The target is an HTH hxlR-type domain-containing protein from Bacteroidales.

Target sequence: MYVKKNPMDYSDCPVRIAIDVLSSSWNAWLISEISKGVVRPCDLQRSISIAPKRVLTKQLGELEKMGILEKKVYPVLPLKVEYSLTEAGKGLIPIIDQMWQWGDHYKEDYINNTKLI

Starting binder: PPPSRAEQEAAYLRALELAYDVIEHGDGKRPELRSAMRELARVGTQEQIDSMLDVLFPYHDLPDEFARILQ

Here is the predicted structure of the unmutated complex.
Amino acid sequence: MYVKKNPMDYSDCPVRIAIDVLSSSWNAWLISEISKGVVRPCDLQRSISIAPKRVLTKQLGELEKMGILEKKVYPVLPLKVEYSLTEAGKGLIPIIDQMWQWGDHYKEDYINNTKLI
Amino acid sequence: PPPSRAEQEAAYLRALELAYDVIEHGDGKRPELRSAMRELARVGTQEQIDSMLDVLFPYHDLPDEFARILQ
């Protein structure tokens, strides 16, 4: 089944919603880290140190706008900013886990098949 | 000598006040914010620095500017 790039037509293939959420470079990694308790922007950046800061900033904002994450600012000093998963975001965790397991299982075959050795 | 707790708190609160002013009202006090960021980088605790990075994180080039100052 081919999924069109048209967010207004999800009725035919709701799988496209998960694909759209997870398509950006760091979204699956960000969601996974937040589920493990890495919830502050500074700690997320340290955990995903190869990711450019502007890209992580943009992707966290997009995940928030999509309703996958929530941001909370705690009224303590120094101020503490934390992300958390929404119910929709929590629902993605088992999907991401299965994608990881599948990728781990087939990674050598994939690498060998795409090298054109 | 090591910075006092009061000096650290004052540096943090000054930087925080200026950060919100620049975020809400534009770059009029950007030079003052830059000076406050330098002072916080010099005397602040790691938690105060991390808190400021988190506050600035969503706002355009402010996180990059503070990161350059921390170097």
């Amino acid at each position: 089944m081919y999924v069109k790039k048209n967010p207004m037509d999800y009725s035919d293939c709701p799988v496209r919603i998960a694909i759209d959420v997870l398509s950006s470079s760091w979204n699956a990694w960000l969601i996974s880290e937040i589920s493990k308790g890495v919830v502050r922007p500074c700690d997320l950046q340290r955990s995903i140190s190869i990711a450019p800061k502007r890209v992580l900033t943009k992707q966290l904002g997009e995940l928030e706008k999509m309703g996958i994450l929530e941001k909370k600012v705690y009224p303590v000093l120094p101020l503490k900013v934390e992300y958390s998963l929404t119910e929709a975001g929590k629902g993605l965790i088992p999907i991401i886990d299965q994608m990881w397991q599948w990728g781990d299982h087939y990674k050598e075959d994939y690498i060998n098949n795409t090298k054109l050795i | 000598p090591p910075p006092s707790r009061a000096e650290q708190e004052a540096a943090y609160l000054r930087a925080l006040e200026l950060a919100y002013d620049v975020i809400e009202h534009g770059d009029g006090k950007r030079p003052e914010l830059r000076s406050a960021m330098r002072e916080l980088a010099r005397v602040g605790t790691q938690e105060q620095i991390d808190s400021m990075l988190d506050v600035l994180f969503p706002y355009h080039d402010l996180p990059d500017e503070f990161a350059r100052i921390l170097q």

All structures here are modeled, so every effect on binding is a prediction, not a measurement.

## Variant 1

What happens when the binder changes from Y to M at position 20 and from H to D at position 60?

Prediction: The variant ranks higher and becomes the template for further mutations. In helix 1, Y20 rests against target L79, while M20 makes no lasting contact. In helix 4, H60 grazes target R54, and D60 grazes both K53 and R54. A negative charge plausibly suits this basic pair, but neither mutation can be credited alone.

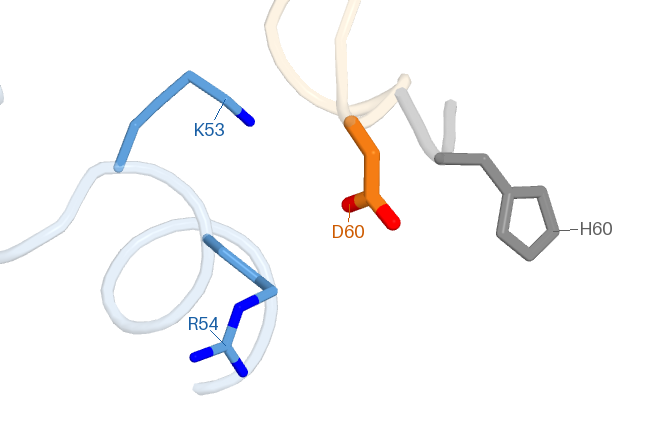
H to D at position 60 near target K53 and R54, with the old side chain gray, the new one orange and target residues blue. The close-ups each come from a single predicted structure, whose polar contacts are dashed; the text counts only contacts that most of the models share.

## Variant 2

Does shortening an acidic side chain, E to D at position 65, matter?

Prediction: The rank is about the same, so the template stays. Neither residue holds a contact with the target from this spot in helix 4.

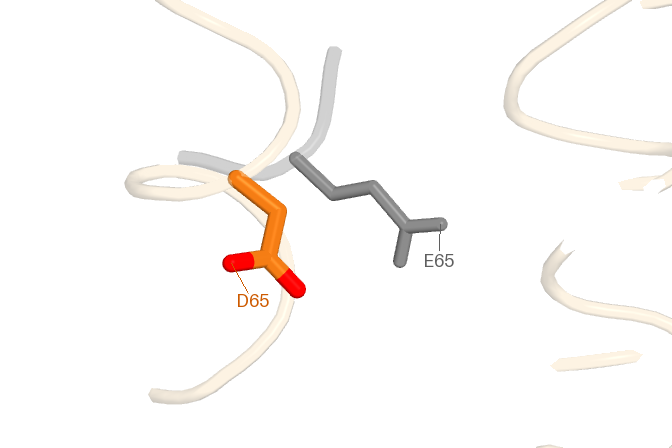
E to D at position 65, with no target residue near enough to draw.

## Variant 3

How does helix 3 respond to D to W at position 50 together with S to M at position 51?

Prediction: The pair is predicted to impair binding severely and is dropped. In the template, D50 lies against target C42 and forms a salt bridge with target R46, while S51 meets target P78 and hydrogen-bonds to the backbone of L79. The variant cannot be placed reliably on the target. Added bulk or lost polar bonds, at either position, could be responsible.

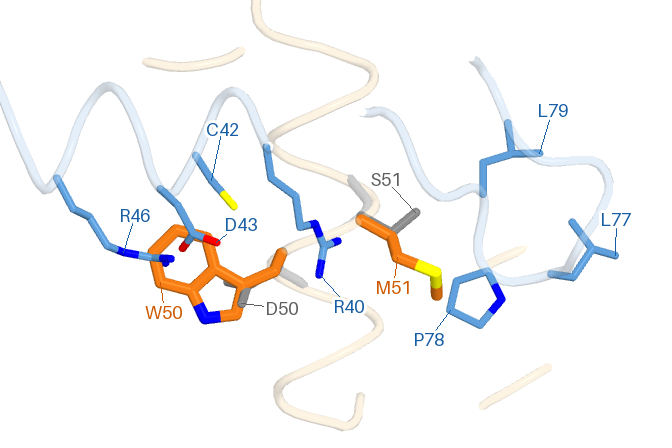
D to W at position 50 and S to M at position 51, overlaid on the template's pose near target C42, R46, P78 and L79.

## Variant 4

What comes of P to W at position 63, in helix 4?

Prediction: The predicted effect is strongly positive, and this variant becomes the template. Like the proline, W63 sits against target K53, but its broad ring may cover more of the lysine's hydrocarbon stem. Binder D60 also gains salt bridges to target K53 and R54 and presses against R54, suggesting that helix 4 settles more snugly on this basic patch.

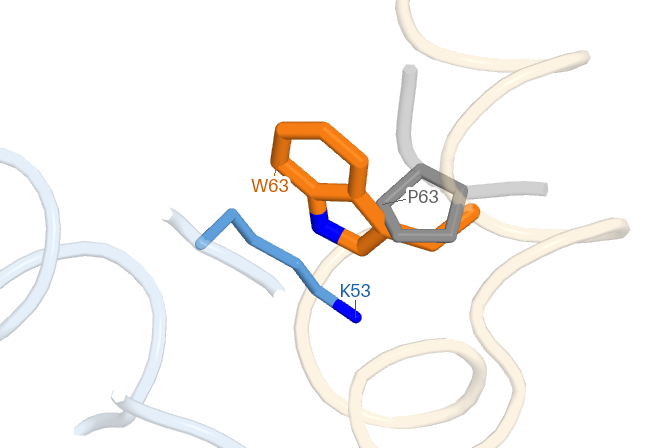
P to W at position 63 beside target K53.

## Variant 5

Does P to N at position 58, in a binder loop, make a difference?

Prediction: The predicted effect is roughly neutral, and P58 stays. Both residues only brush target T57 and K71. Neighboring binder F57 loses its contact with target L56, at no evident cost.

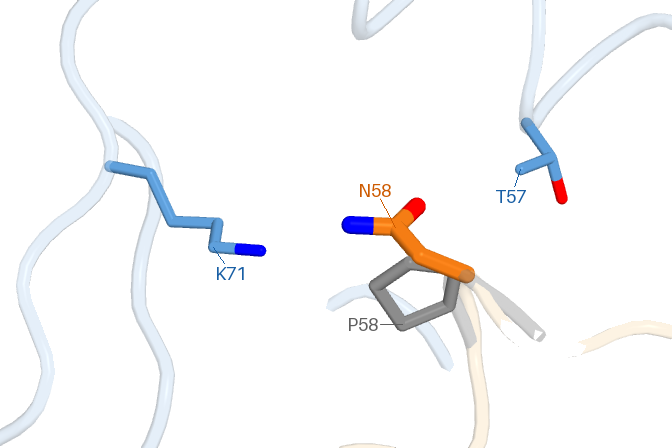
P to N at position 58 near target T57 and K71.

## Variant 6

What if an acid faces target K53, through W to D at position 63?

Prediction: This variant ranks lower, so W63 remains. D63 keeps the contact with target K53 and adds a salt bridge to it. Elsewhere, however, binder L13 parts from target L77, binder V55 parts from target L79, and binder F57 loses its backbone hydrogen bond to target T57. The large ring seems to support the overall fit better than an extra charge pair does.

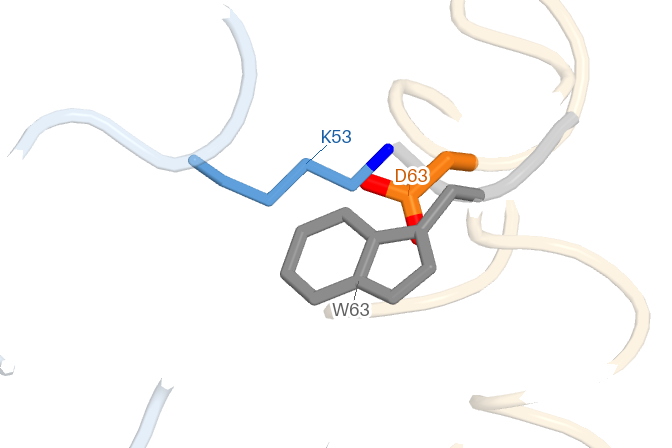
W to D at position 63 beside target K53.

## Variant 7

How does D to F at position 54, in helix 3, affect the design?

Prediction: The predicted effect is strongly negative, and the template is unchanged. Binder D54 forms a salt bridge with target R40, hydrogen-bonds to the backbone of target C42, and nestles against P41, C42 and V81. No trustworthy arrangement emerges for the variant, probably because phenylalanine needs more room and can make neither polar bond.

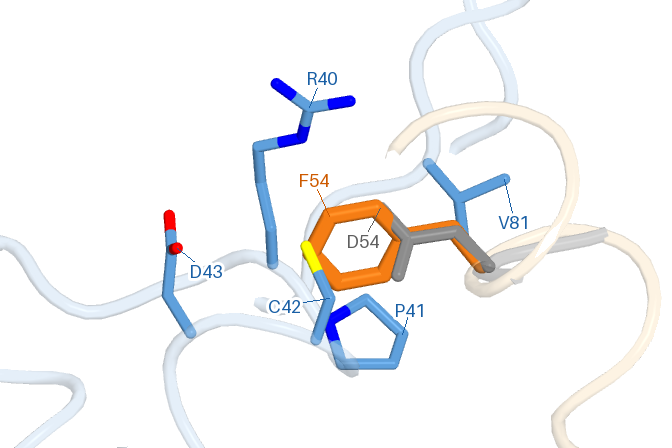
D to F at position 54, overlaid on the template's pose near target R40, P41, C42 and V81.

## Variant 8

What follows from combining S to Y at position 51 with W to I at position 63?

Prediction: The combination ranks far lower and is set aside. Its position on the target is uncertain, so the new contacts are unknown. Tyrosine may be too large for the serine's place beside target P78 and L79, and isoleucine may cover target K53 less well than tryptophan. Their shares in the loss cannot be separated.

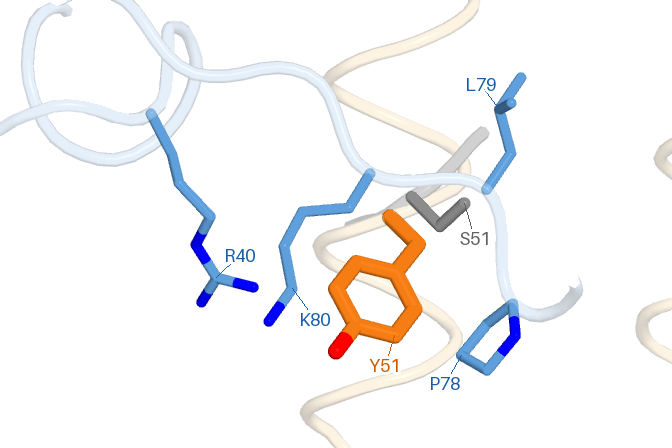
S to Y at position 51 near target R40, P78, L79 and K80.

## Variant 9

What does removing a charge, with D to L at position 50, do?

Prediction: Predicted binding hardly changes, and D50 is retained. Leucine keeps the contact with target C42 but gives up the salt bridge to target R46, which therefore looks dispensable. Losing that bridge is thus unlikely to explain variant 3 by itself.

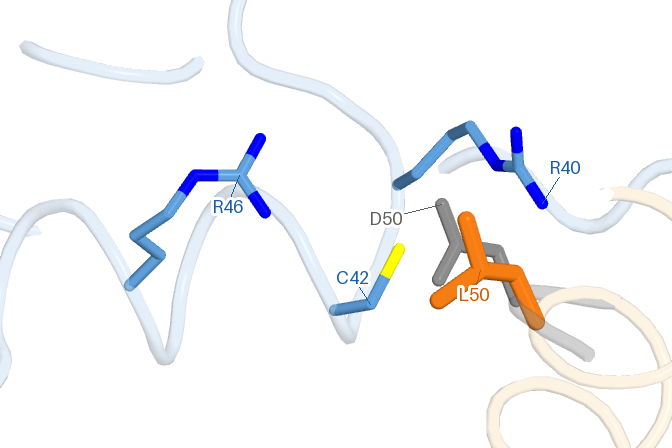
D to L at position 50 near target R40, C42 and R46.

## Variant 10

And what does adding a charge next door, with S to D at position 51, do?

Prediction: The mutation is predicted to impair binding greatly and is not kept. D51 still meets target P78 and forms salt bridges with target R40 and K80, and binder E47 gains one with K80 too. Yet the hydrogen bonds from binder S51 and Y12 to the backbone of target L79 both disappear. Binder L16 also loses contact with target L79, and binder E47 with target P78. New charge pairs apparently cannot replace a close fit to this target loop.

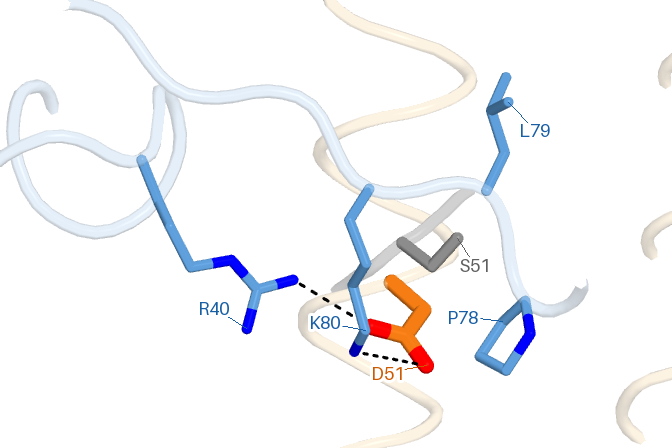
S to D at position 51 among target R40, P78, L79 and K80.

## Variant 11

Is the design sensitive to G to E at position 28, in a binder loop?

Prediction: The variant ranks about level with the template, which keeps G28. Neither the glycine nor the glutamate engages the target in a sustained way.

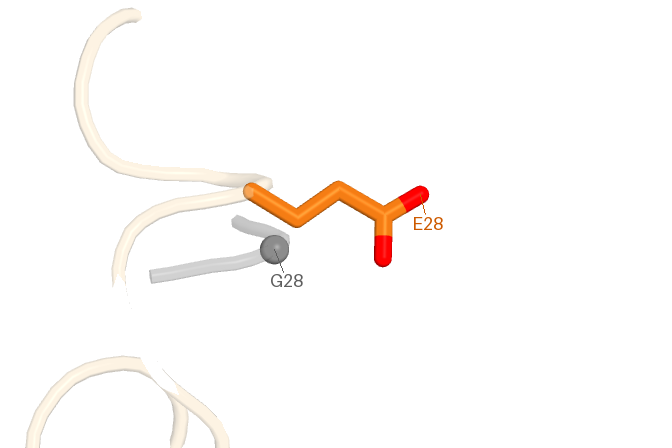
G to E at position 28, with no target residue close enough to show.

## Variant 12

How do D to I at position 54 and V to T at position 55 fare together?

Prediction: They rank far lower, and neither is carried forward. The model finds no dependable placement for this binder. Isoleucine cannot reproduce the aspartate's bonds to target R40 and C42, while threonine brings a hydroxyl to where valine lies against the nonpolar target L79. Variant 7 suggests that losing D54 could be enough, though T55 may contribute.

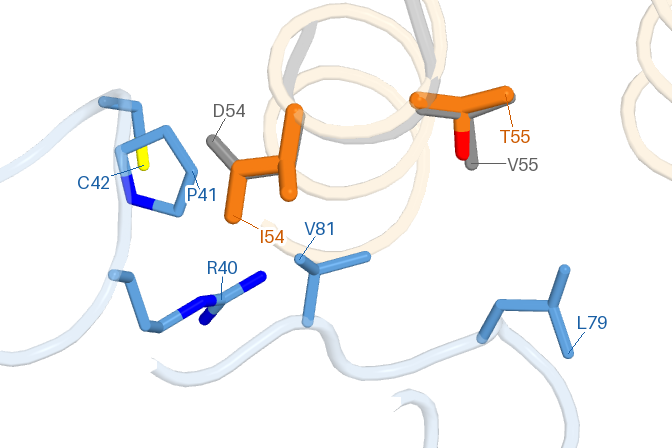
D to I at position 54 and V to T at position 55, overlaid on the template's pose near target R40, P41, C42, L79 and V81.

## Variant 13

What does an aromatic ring bring to helix 3, through Q to Y at position 46?

Prediction: The rank barely moves, and the template stands. Binder Q46 only skims target R46, and the tyrosine finds no regular partner, so this position appears peripheral.

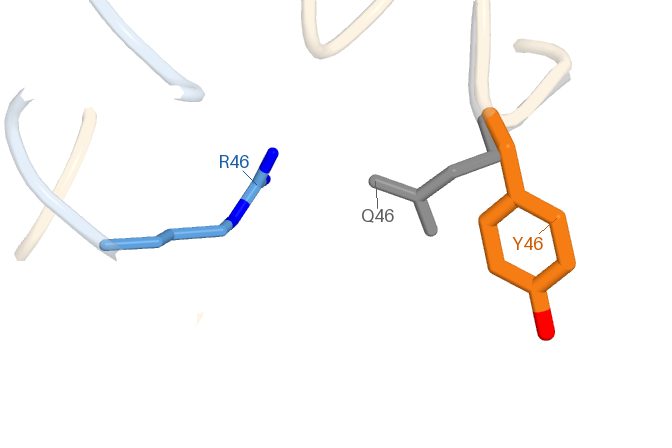
Q to Y at binder position 46 near target R46.

## Variant 14

What is the result of L to E at position 13 along with D to N at position 60?

Prediction: The predicted effect is close to neutral, so both mutations are left out. In helix 1, E13 leans on target L77 as the leucine does. N60 gives up the salt bridges to target K53 and R54, but hydrogen-bonds to K53 and stays against R54. A neutral polar residue may suffice here, although the two mutations could offset each other.

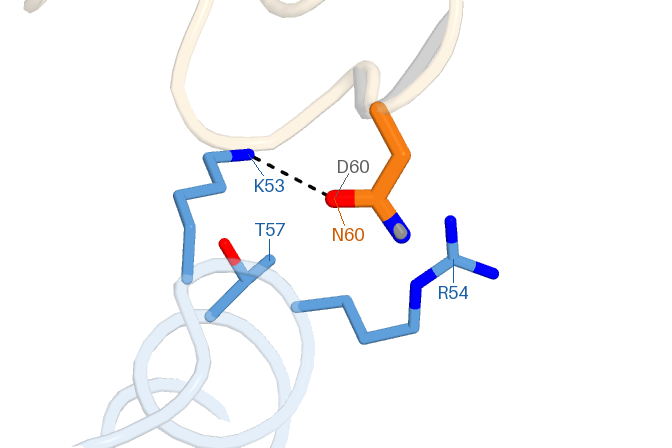
D to N at position 60 near target K53, R54 and T57.

## Variant 15

Does L to F at position 16, in helix 1, shift the ranking?

Prediction: It stays essentially where it is, and L16 is kept. Either side chain offers target L79 a nonpolar surface. With phenylalanine, binder L13 loses touch with target L77 and binder E47 with target P78, without a clear penalty.

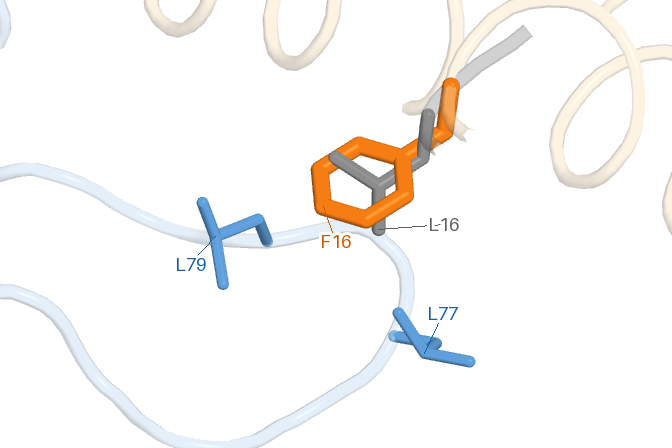
L to F at position 16 near target L77 and L79.

## Variant 16

Where do D to L at position 54 and F to M at position 57 leave the design?

Prediction: Together they are predicted to impair binding sharply, and the template is retained. At the end of helix 3, binder F57 sits among target P41, Q45, K53, L56, T57 and L60, with backbone hydrogen bonds to K53 and T57. The variant has no reliable modeled fit. Methionine may fill that pocket less well, but leucine also removes the polar bonds of binder D54, so the cost of replacing F57 alone is unknown.

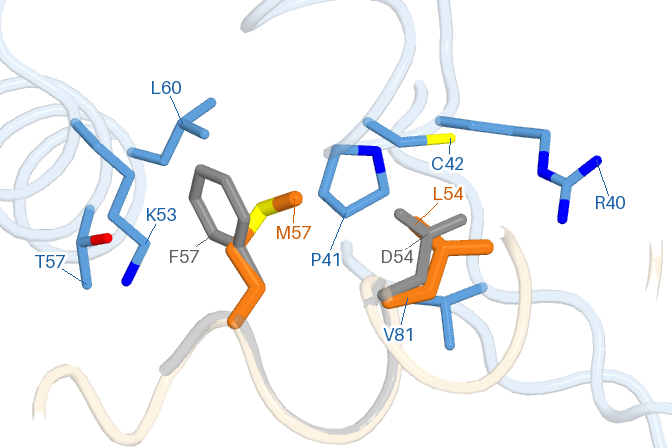
D to L at position 54 and F to M at position 57, overlaid on the template's pose near target R40, P41, C42, K53, T57 and L60.

## What the predictions favor

The best design is variant 4, which ranks far higher than the start and has a confidently modeled interface. It carries Y to M at position 20, H to D at position 60 and P to W at position 63.

Final binder: PPPSRAEQEAAYLRALELAMDVIEHGDGKRPELRSAMRELARVGTQEQIDSMLDVLFPYDDLWDEFARILQ

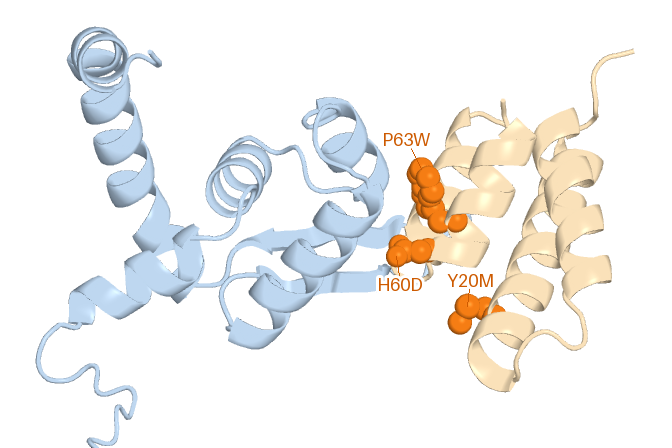
The final complex, with the target pale blue, the binder pale orange and the side chains that differ from the start as orange spheres.

In helix 3, the predictions favor aspartate at position 54, bonded to target R40 and the C42 backbone, and a small, neutral serine at position 51, bonded to the backbone of target L79. Binder Y12, L13, L16 and V55 lay largely nonpolar surfaces along the target loop from L77 to L79. The aromatic binder F57 fills a separate pocket, though its importance is inferred mainly from its contacts.

In helix 4, they favor a large aromatic residue at position 63 against target K53, with an acidic or perhaps simply polar residue at position 60 facing target K53 and R54. Binder positions 16, 28, 46, 50, 58 and 65 each tolerate the single mutation tried.

The changes to avoid are hydrophobic replacements for binder D54, an acid or probably a bulky residue at position 51, and salt bridges gained at the expense of close packing and backbone hydrogen bonds.